Student: The target is translation initiation factor 1 from Marseillevirus LCMAC202. Its site mixes greasy side chains with charges and exposed backbone, so how does a nanobody cover the first without stranding the polar groups?

The target sequence is MNTLNFTAKNPFNPVNIDEDDQKTYKLHLHVQQRNARQRITTLTGLPNTYDFKTLLKDIKKRYCCSGFVADDLKATDNRFNKLLQFTGDQRNSIAKYLVAQKVAEQKDITIHGY

The starting nanobody, numbered sequentially, is QVQLQESGGGLVQAGGSLRLSCAASAAIFRFNSTGWYRQAPGKERAAAAAALPDGTTYAADSVKGRFTISRDNAKNTVYLQMNSLKPEDTAVYYCAAFRFGRSGPAYWGQGTQVTVSS

Tutor: We can compare variants with the working design, the best so far. Every structure and binding outcome here is predicted, and none is measured. Edited residues are always the binder's, and the partners they touch are the target's.

Student: Take F31I, Y58I, F100R and R102H. F31 rests on T54, L55, Q101 and V103, Y58 on P11 and F12, and F100 on a patch including Y25 and L27. R102 has no steady partner.

Tutor: Computed binding goes down sharply, with no reliable pose. Arginine probably suits that greasy patch poorly, though any of these edits could contribute.

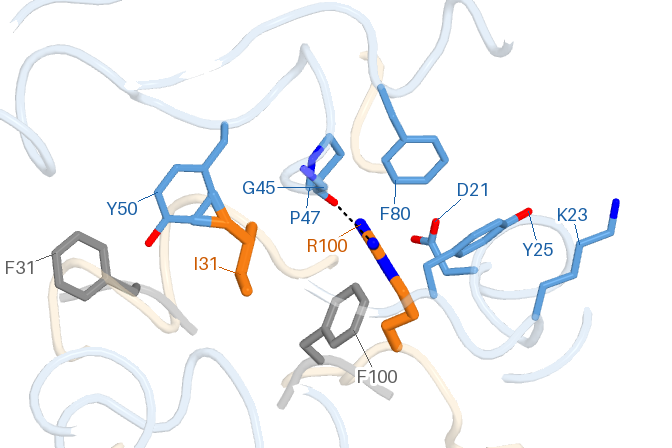
F100R and F31I near target Y25, P47 and Y50, with old side chains gray, new ones orange and target residues blue. The close-ups each come from a single predicted structure, whose polar contacts are dashed; the description keeps to bonds found in a majority of the models.

Student: What about F29S, N32L, F98W and R99F? F29 has no steady contact, N32 hydrogen-bonds to K102's backbone, F98 grazes F12, and R99 pairs with E105 and D108.

Tutor: The variant ranks far lower and has no dependable placement. Phenylalanine cannot replace those salt bridges, which may be part of the cost.

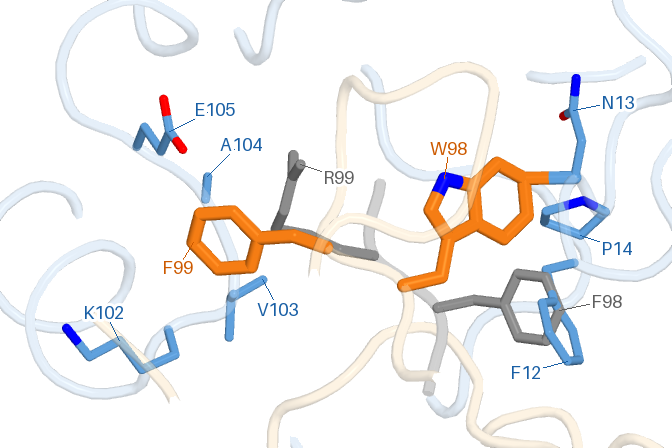
R99F and F98W near target F12, A104 and E105.

Student: And I28M, F100M, S103G and G104P? I28 brushes K102, F100 covers the Y25 patch, S103's backbone bonds to N10, and G104 skims N10.

Tutor: They are predicted to impair binding, leaving the pose uncertain. Proline might restrict a bend that CDR3 needs.

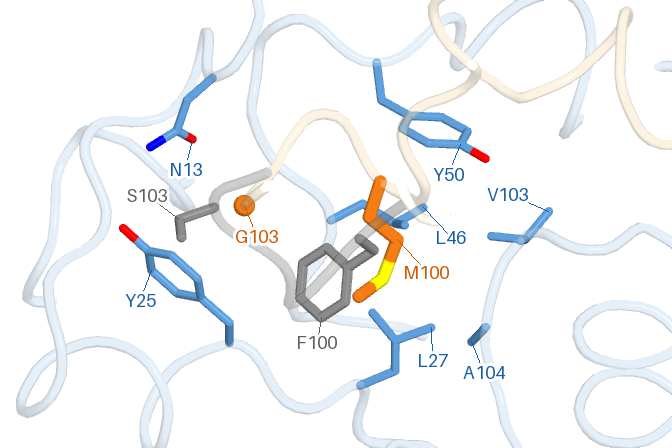
F100M and S103G near target N13, Y25 and L27.

Student: Consider F31L, F98M, R102D and S103T. F31 lies against L55 and V103, F98 grazes F12, R102 is unpartnered, and S103 bonds to N10.

Tutor: This ranks much worse, without a trustworthy complex. Leucine may cover less than the ring, but its effect isn't isolated.

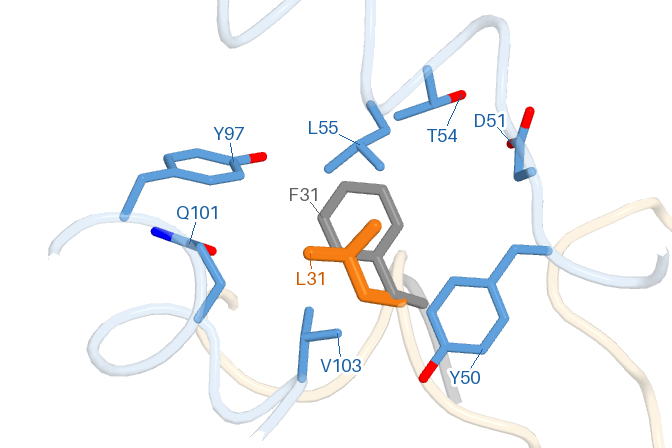
F31L near target T54, L55 and V103.

Student: What of N32S, S33P, P53G and S103R? N32 bonds to K102 and S103 to N10, while S33 and P53 have no lasting contacts.

Tutor: Computed binding goes up, and this becomes the working design. In a shifted pose, S32 meets Y50, P33 packs against P14, T49 and Y50, and R103 reaches I17, E19 and Q22. Binder G53 and F31 gain backbone bonds to T49 and D51. Glycine supplies an amide hydrogen that proline lacks, which may help, but the edits share the credit.

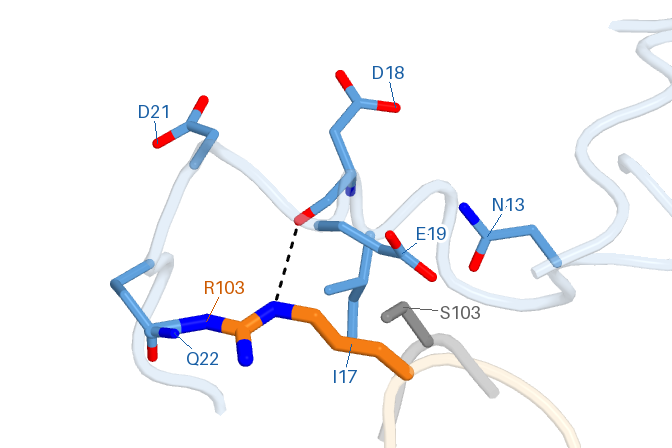
S103R near target I17, E19 and Q22.

Student: Suppose we try R30S, P33T, L52D and G53N. R30 pairs with D58, and the other three all touch T49.

Tutor: The set is predicted to be strongly deleterious, with no clear pose. Disturbing several contacts around T49 together could explain it.

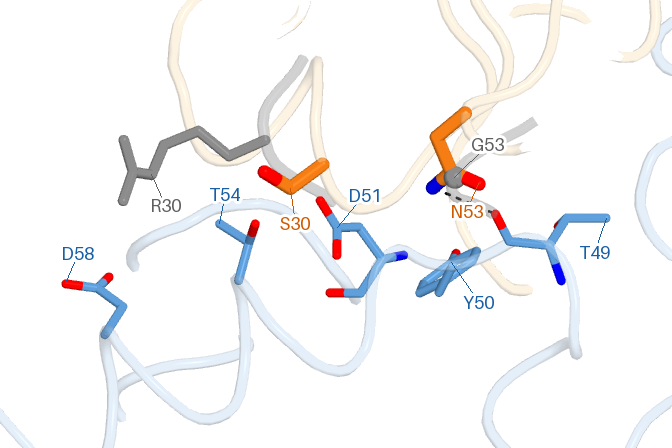
G53N and R30S near target T49, D51 and D58.

Student: How about Y58W and Y107F? Y58 sits on P11, and Y107 hardly reaches K102.

Tutor: They are predicted to be neutral and aren't kept. W58 packs against F12 instead and F107 has no steady partner, so the larger ring seems merely to trade contacts.

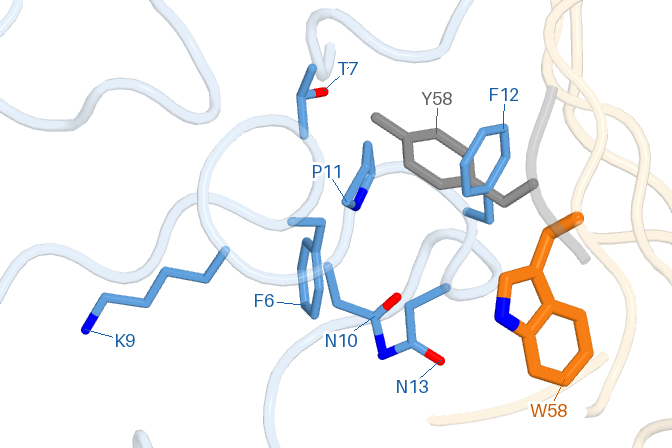
Y58W near target P11 and F12.

Student: Then R30Y, G53L, Y58N and R99N? R30 and R99 pair with D58 and E105, G53 bonds to T49, and Y58 touches P11.

Tutor: That ranks far worse, and no placement is convincing. Removing both salt bridges while adding bulk beside T49 is a plausible cause.

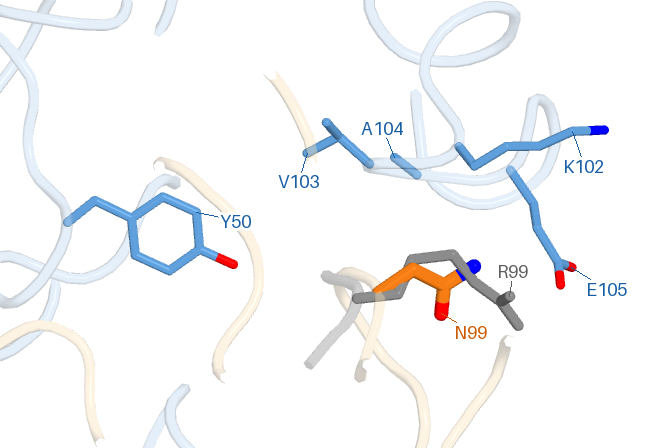
R99N near target A104 and E105.

Student: What does P33Y do alone? The proline nestles against P14, T49 and Y50.

Tutor: It is predicted to impair binding. Tyrosine keeps those partners and hydrogen-bonds to T49, yet binder F31 loses its backbone bond to D51, and binder S32 leaves Y50. Despite gains elsewhere, the ring apparently displaces its neighbours.

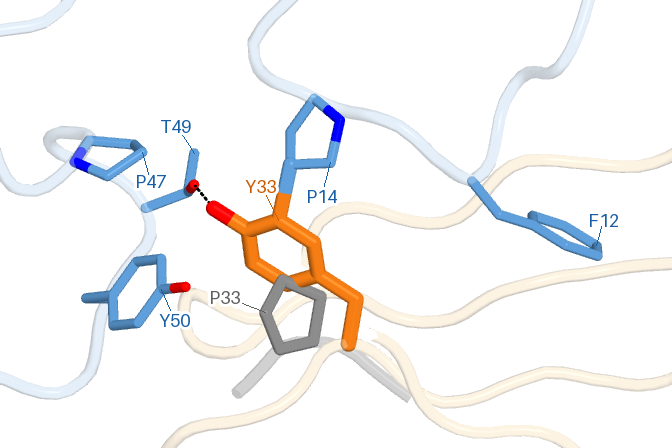
P33Y near target P14, T49 and Y50.

Student: And F98L, where the ring touches F12 and P14?

Tutor: The ranking barely moves, so F98 stays. Leucine retains F12, which binder Y37 and P105 now also touch, suggesting the ring is dispensable.

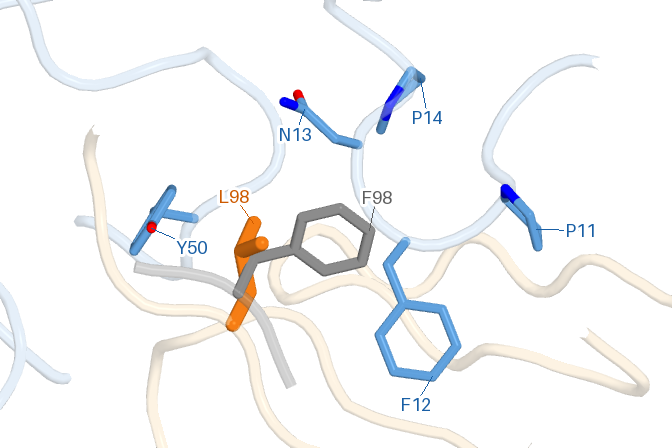
F98L near target F12 and P14.

Student: Take R30L, L52H, G53W and Y107Q. R30 pairs with D58, L52 and G53 meet T49, and Y107 brushes K102.

Tutor: Computed binding drops steeply, and the pose is unresolved. Tryptophan may crowd the close backbone approach to T49.

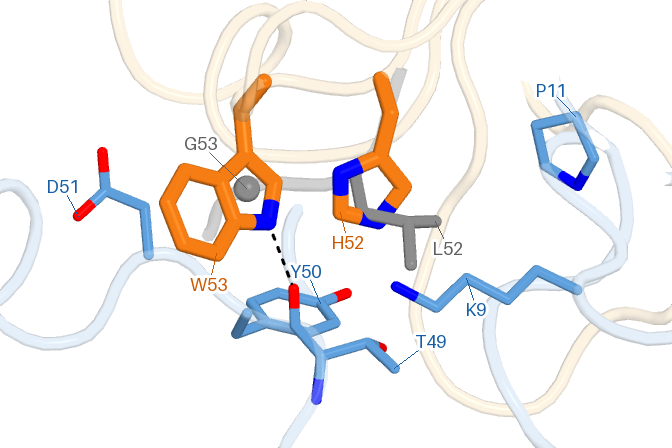
G53W and L52H near target T49, Y50 and D51.

Student: What about R30H with R103D? R30 touches T54 and pairs with D58, while R103 lies along I17, E19 and Q22.

Tutor: The pair ranks about level and isn't adopted. Both new residues make only glancing contact, but the pose shifts, bringing binder Y37 and A47 onto L4. That may compensate, so neither arginine looks essential here.

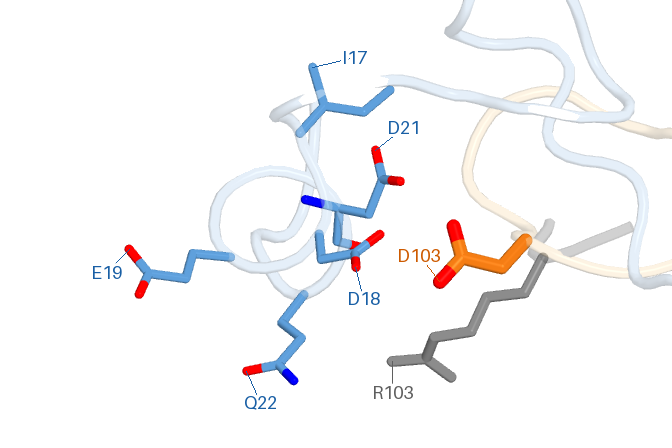
R103D near target I17, E19 and Q22.

Student: And Y58L with F100I? Y58 touches P11, while F100 covers the Y25 patch and makes backbone bonds to Y50 and V103.

Tutor: They are predicted to improve binding greatly, and both enter the working design. L58 packs against F6. I100 keeps Y25, L27 and the V103 bond, and adds packing against L46, Y50 and V103. A branched side chain may fit this hollow better, although L58 could also drive the gain.

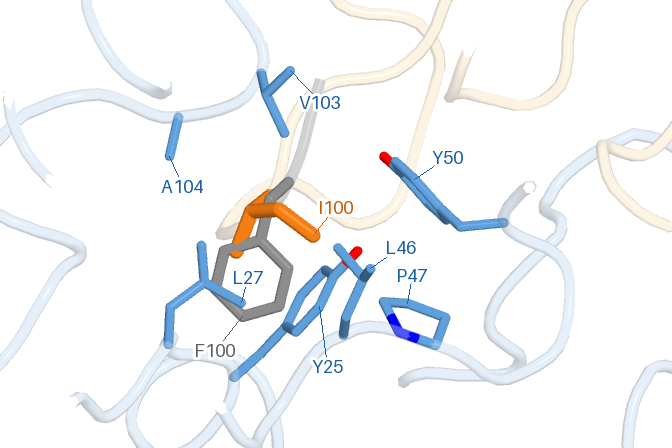
F100I near target Y25, L27, L46 and V103.

Student: What happens with A50E? The alanine touches F6 and F12.

Tutor: It ranks higher and is carried forward. E50 packs against L4 and hydrogen-bonds to N5's backbone, and the pose shifts so that binder F31 gains Y50, D51 and L98. Glutamate probably offers both a carbon stem for packing and an acceptor for an exposed amide.

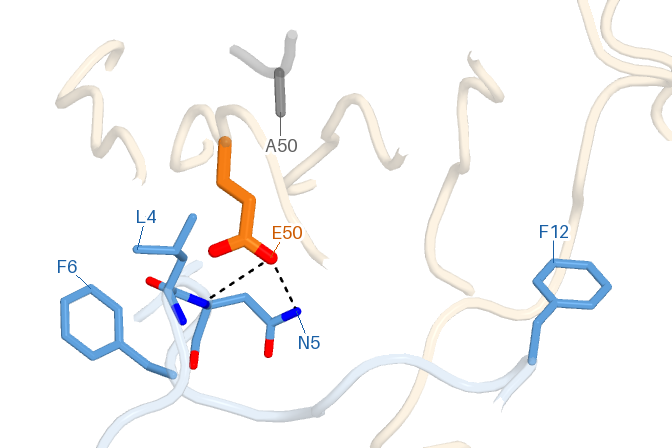
A50E near target L4, N5, F6 and F12.

Student: How does F31W fare? F31 contacts Y50, D51, T54, L55, L98 and V103.

Tutor: It is predicted to be neutral, so phenylalanine remains. Tryptophan hydrogen-bonds to D58 and reaches Y97 and Q101, but gives up Y50 as the pose moves. The gains and losses seem to cancel.

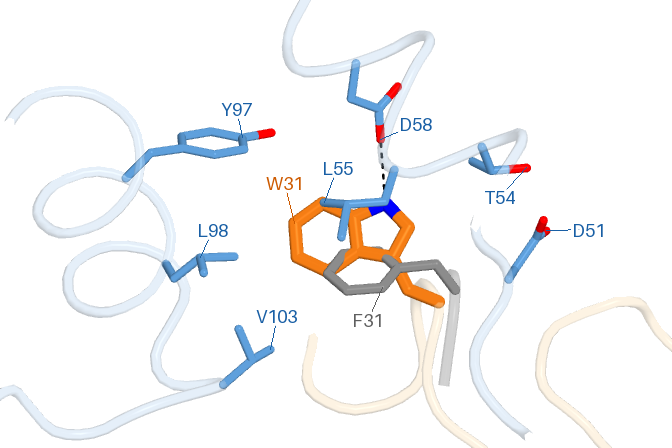
F31W near target L55, D58 and Y97.

Student: Consider G53D and R99H. G53 bonds to T49's backbone, and R99 pairs with E105.

Tutor: Computed binding goes far down, with no credible pose. Histidine is shorter and mostly uncharged, so it likely loses the salt bridge, while aspartate may crowd T49.

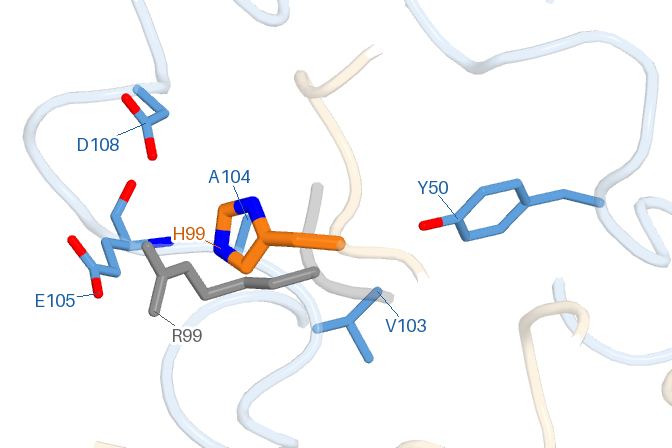
R99H near target A104, E105 and D108.

Student: What of F31N and P33Y? F31 fills the patch around L55 and L98, and P33 touches T49 and Y50.

Tutor: The variant ranks much lower and cannot be placed with confidence. P33Y already ranked lower alone, and polar asparagine probably forfeits hydrophobic packing too.

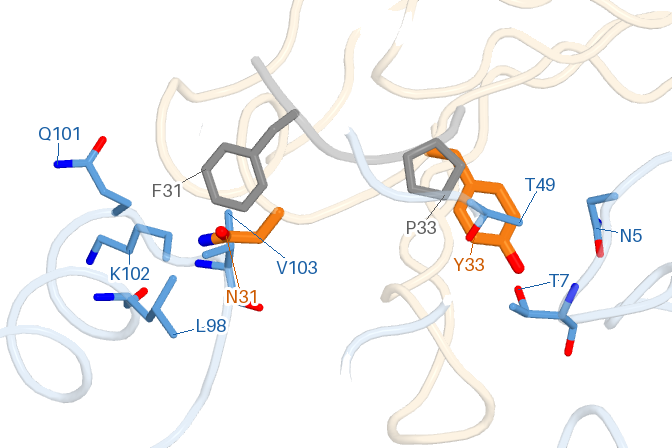
F31N and P33Y, laid onto the earlier design's pose, near target T49, L98 and V103.

Student: And F31Y, P33E, I100T and G101Y? F31 and I100 cover the greasy patches, P33 meets T49 and Y50, and G101 bonds through its backbone to Y25.

Tutor: Together they are predicted to be highly deleterious, and the pose is doubtful. Polar groups on hydrophobic surfaces, or bulk replacing glycine, could be responsible.

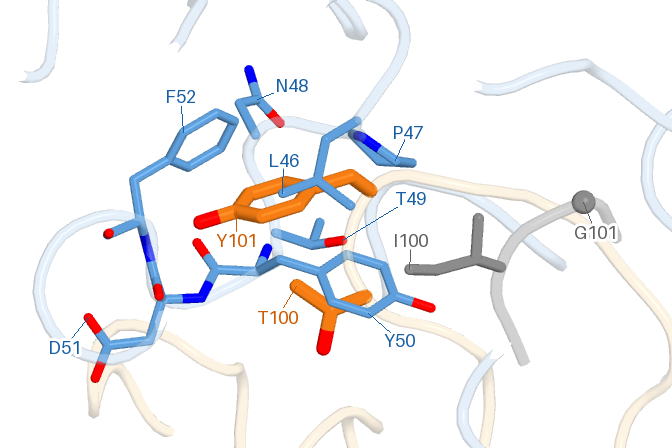
I100T and G101Y, laid onto the earlier design's pose, near target L46, P47 and Y50.

Student: How about P33S and G104T? P33 packs against T49 and Y50, and G104 shares a backbone bond with D21.

Tutor: This ranks far worse. S33 only skims T49, T104 touches D21 without the bond, and in the shifted pose binder F31 loses packing with D51, L98 and V103. Proline's rigidity, glycine's flexibility or both may support the fit.

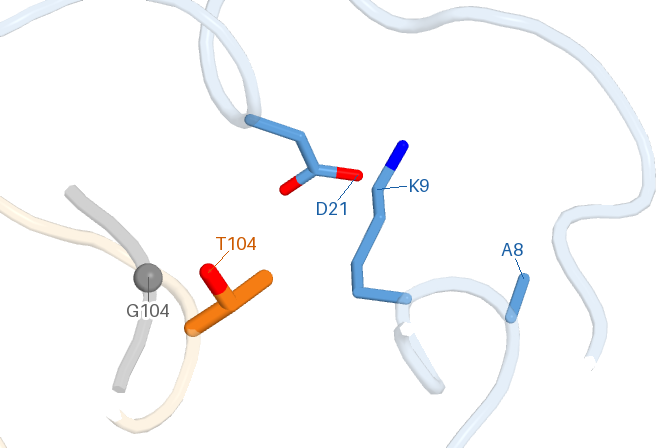
G104T near target A8, K9 and D21.

Student: Where does that leave us?

Tutor: The overall best carries N32S, S33P, A50E, P53G, Y58L, F100I and S103R. It ranks far above the start, with a confidently predicted interface.

Its sequence is QVQLQESGGGLVQAGGSLRLSCAASAAIFRFSPTGWYRQAPGKERAAAAEALGDGTTLAADSVKGRFTISRDNAKNTVYLQMNSLKPEDTAVYYCAAFRIGRRGPAYWGQGTQVTVSS

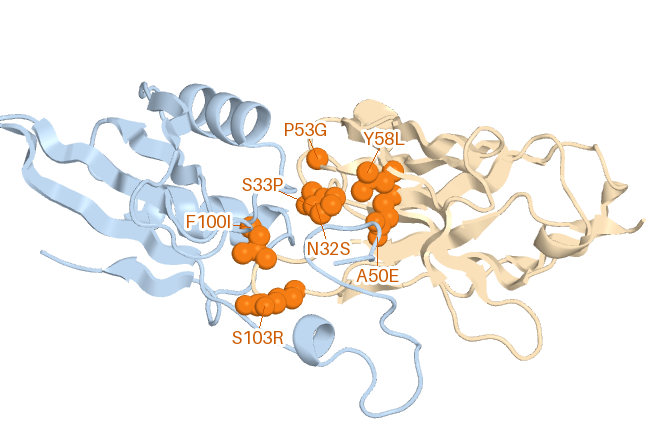
The whole final complex, with the target pale blue, the binder pale orange and side chains that differ from the start as orange spheres.

Student: So what does this target want?

Tutor: The predictions favor two hydrophobic anchors: an aromatic ring at binder position 31 against target L55, L98 and V103, and isoleucine at 100 among target Y25, L27 and L46. They favor proline at 33 beside target Y50, with glutamate at 50 and leucine at 58 meeting the target's N-terminal stretch. Binder glycines 53, 101 and 104 make backbone bonds to target T49, Y25 and D21. Binder R99 pairs with target E105, while the arginines at 30 and 103 appear more negotiable.

They disfavor bulk at 33 and, from combined edits only, polar anchors, side chains on those glycines and loss of the charge at 99.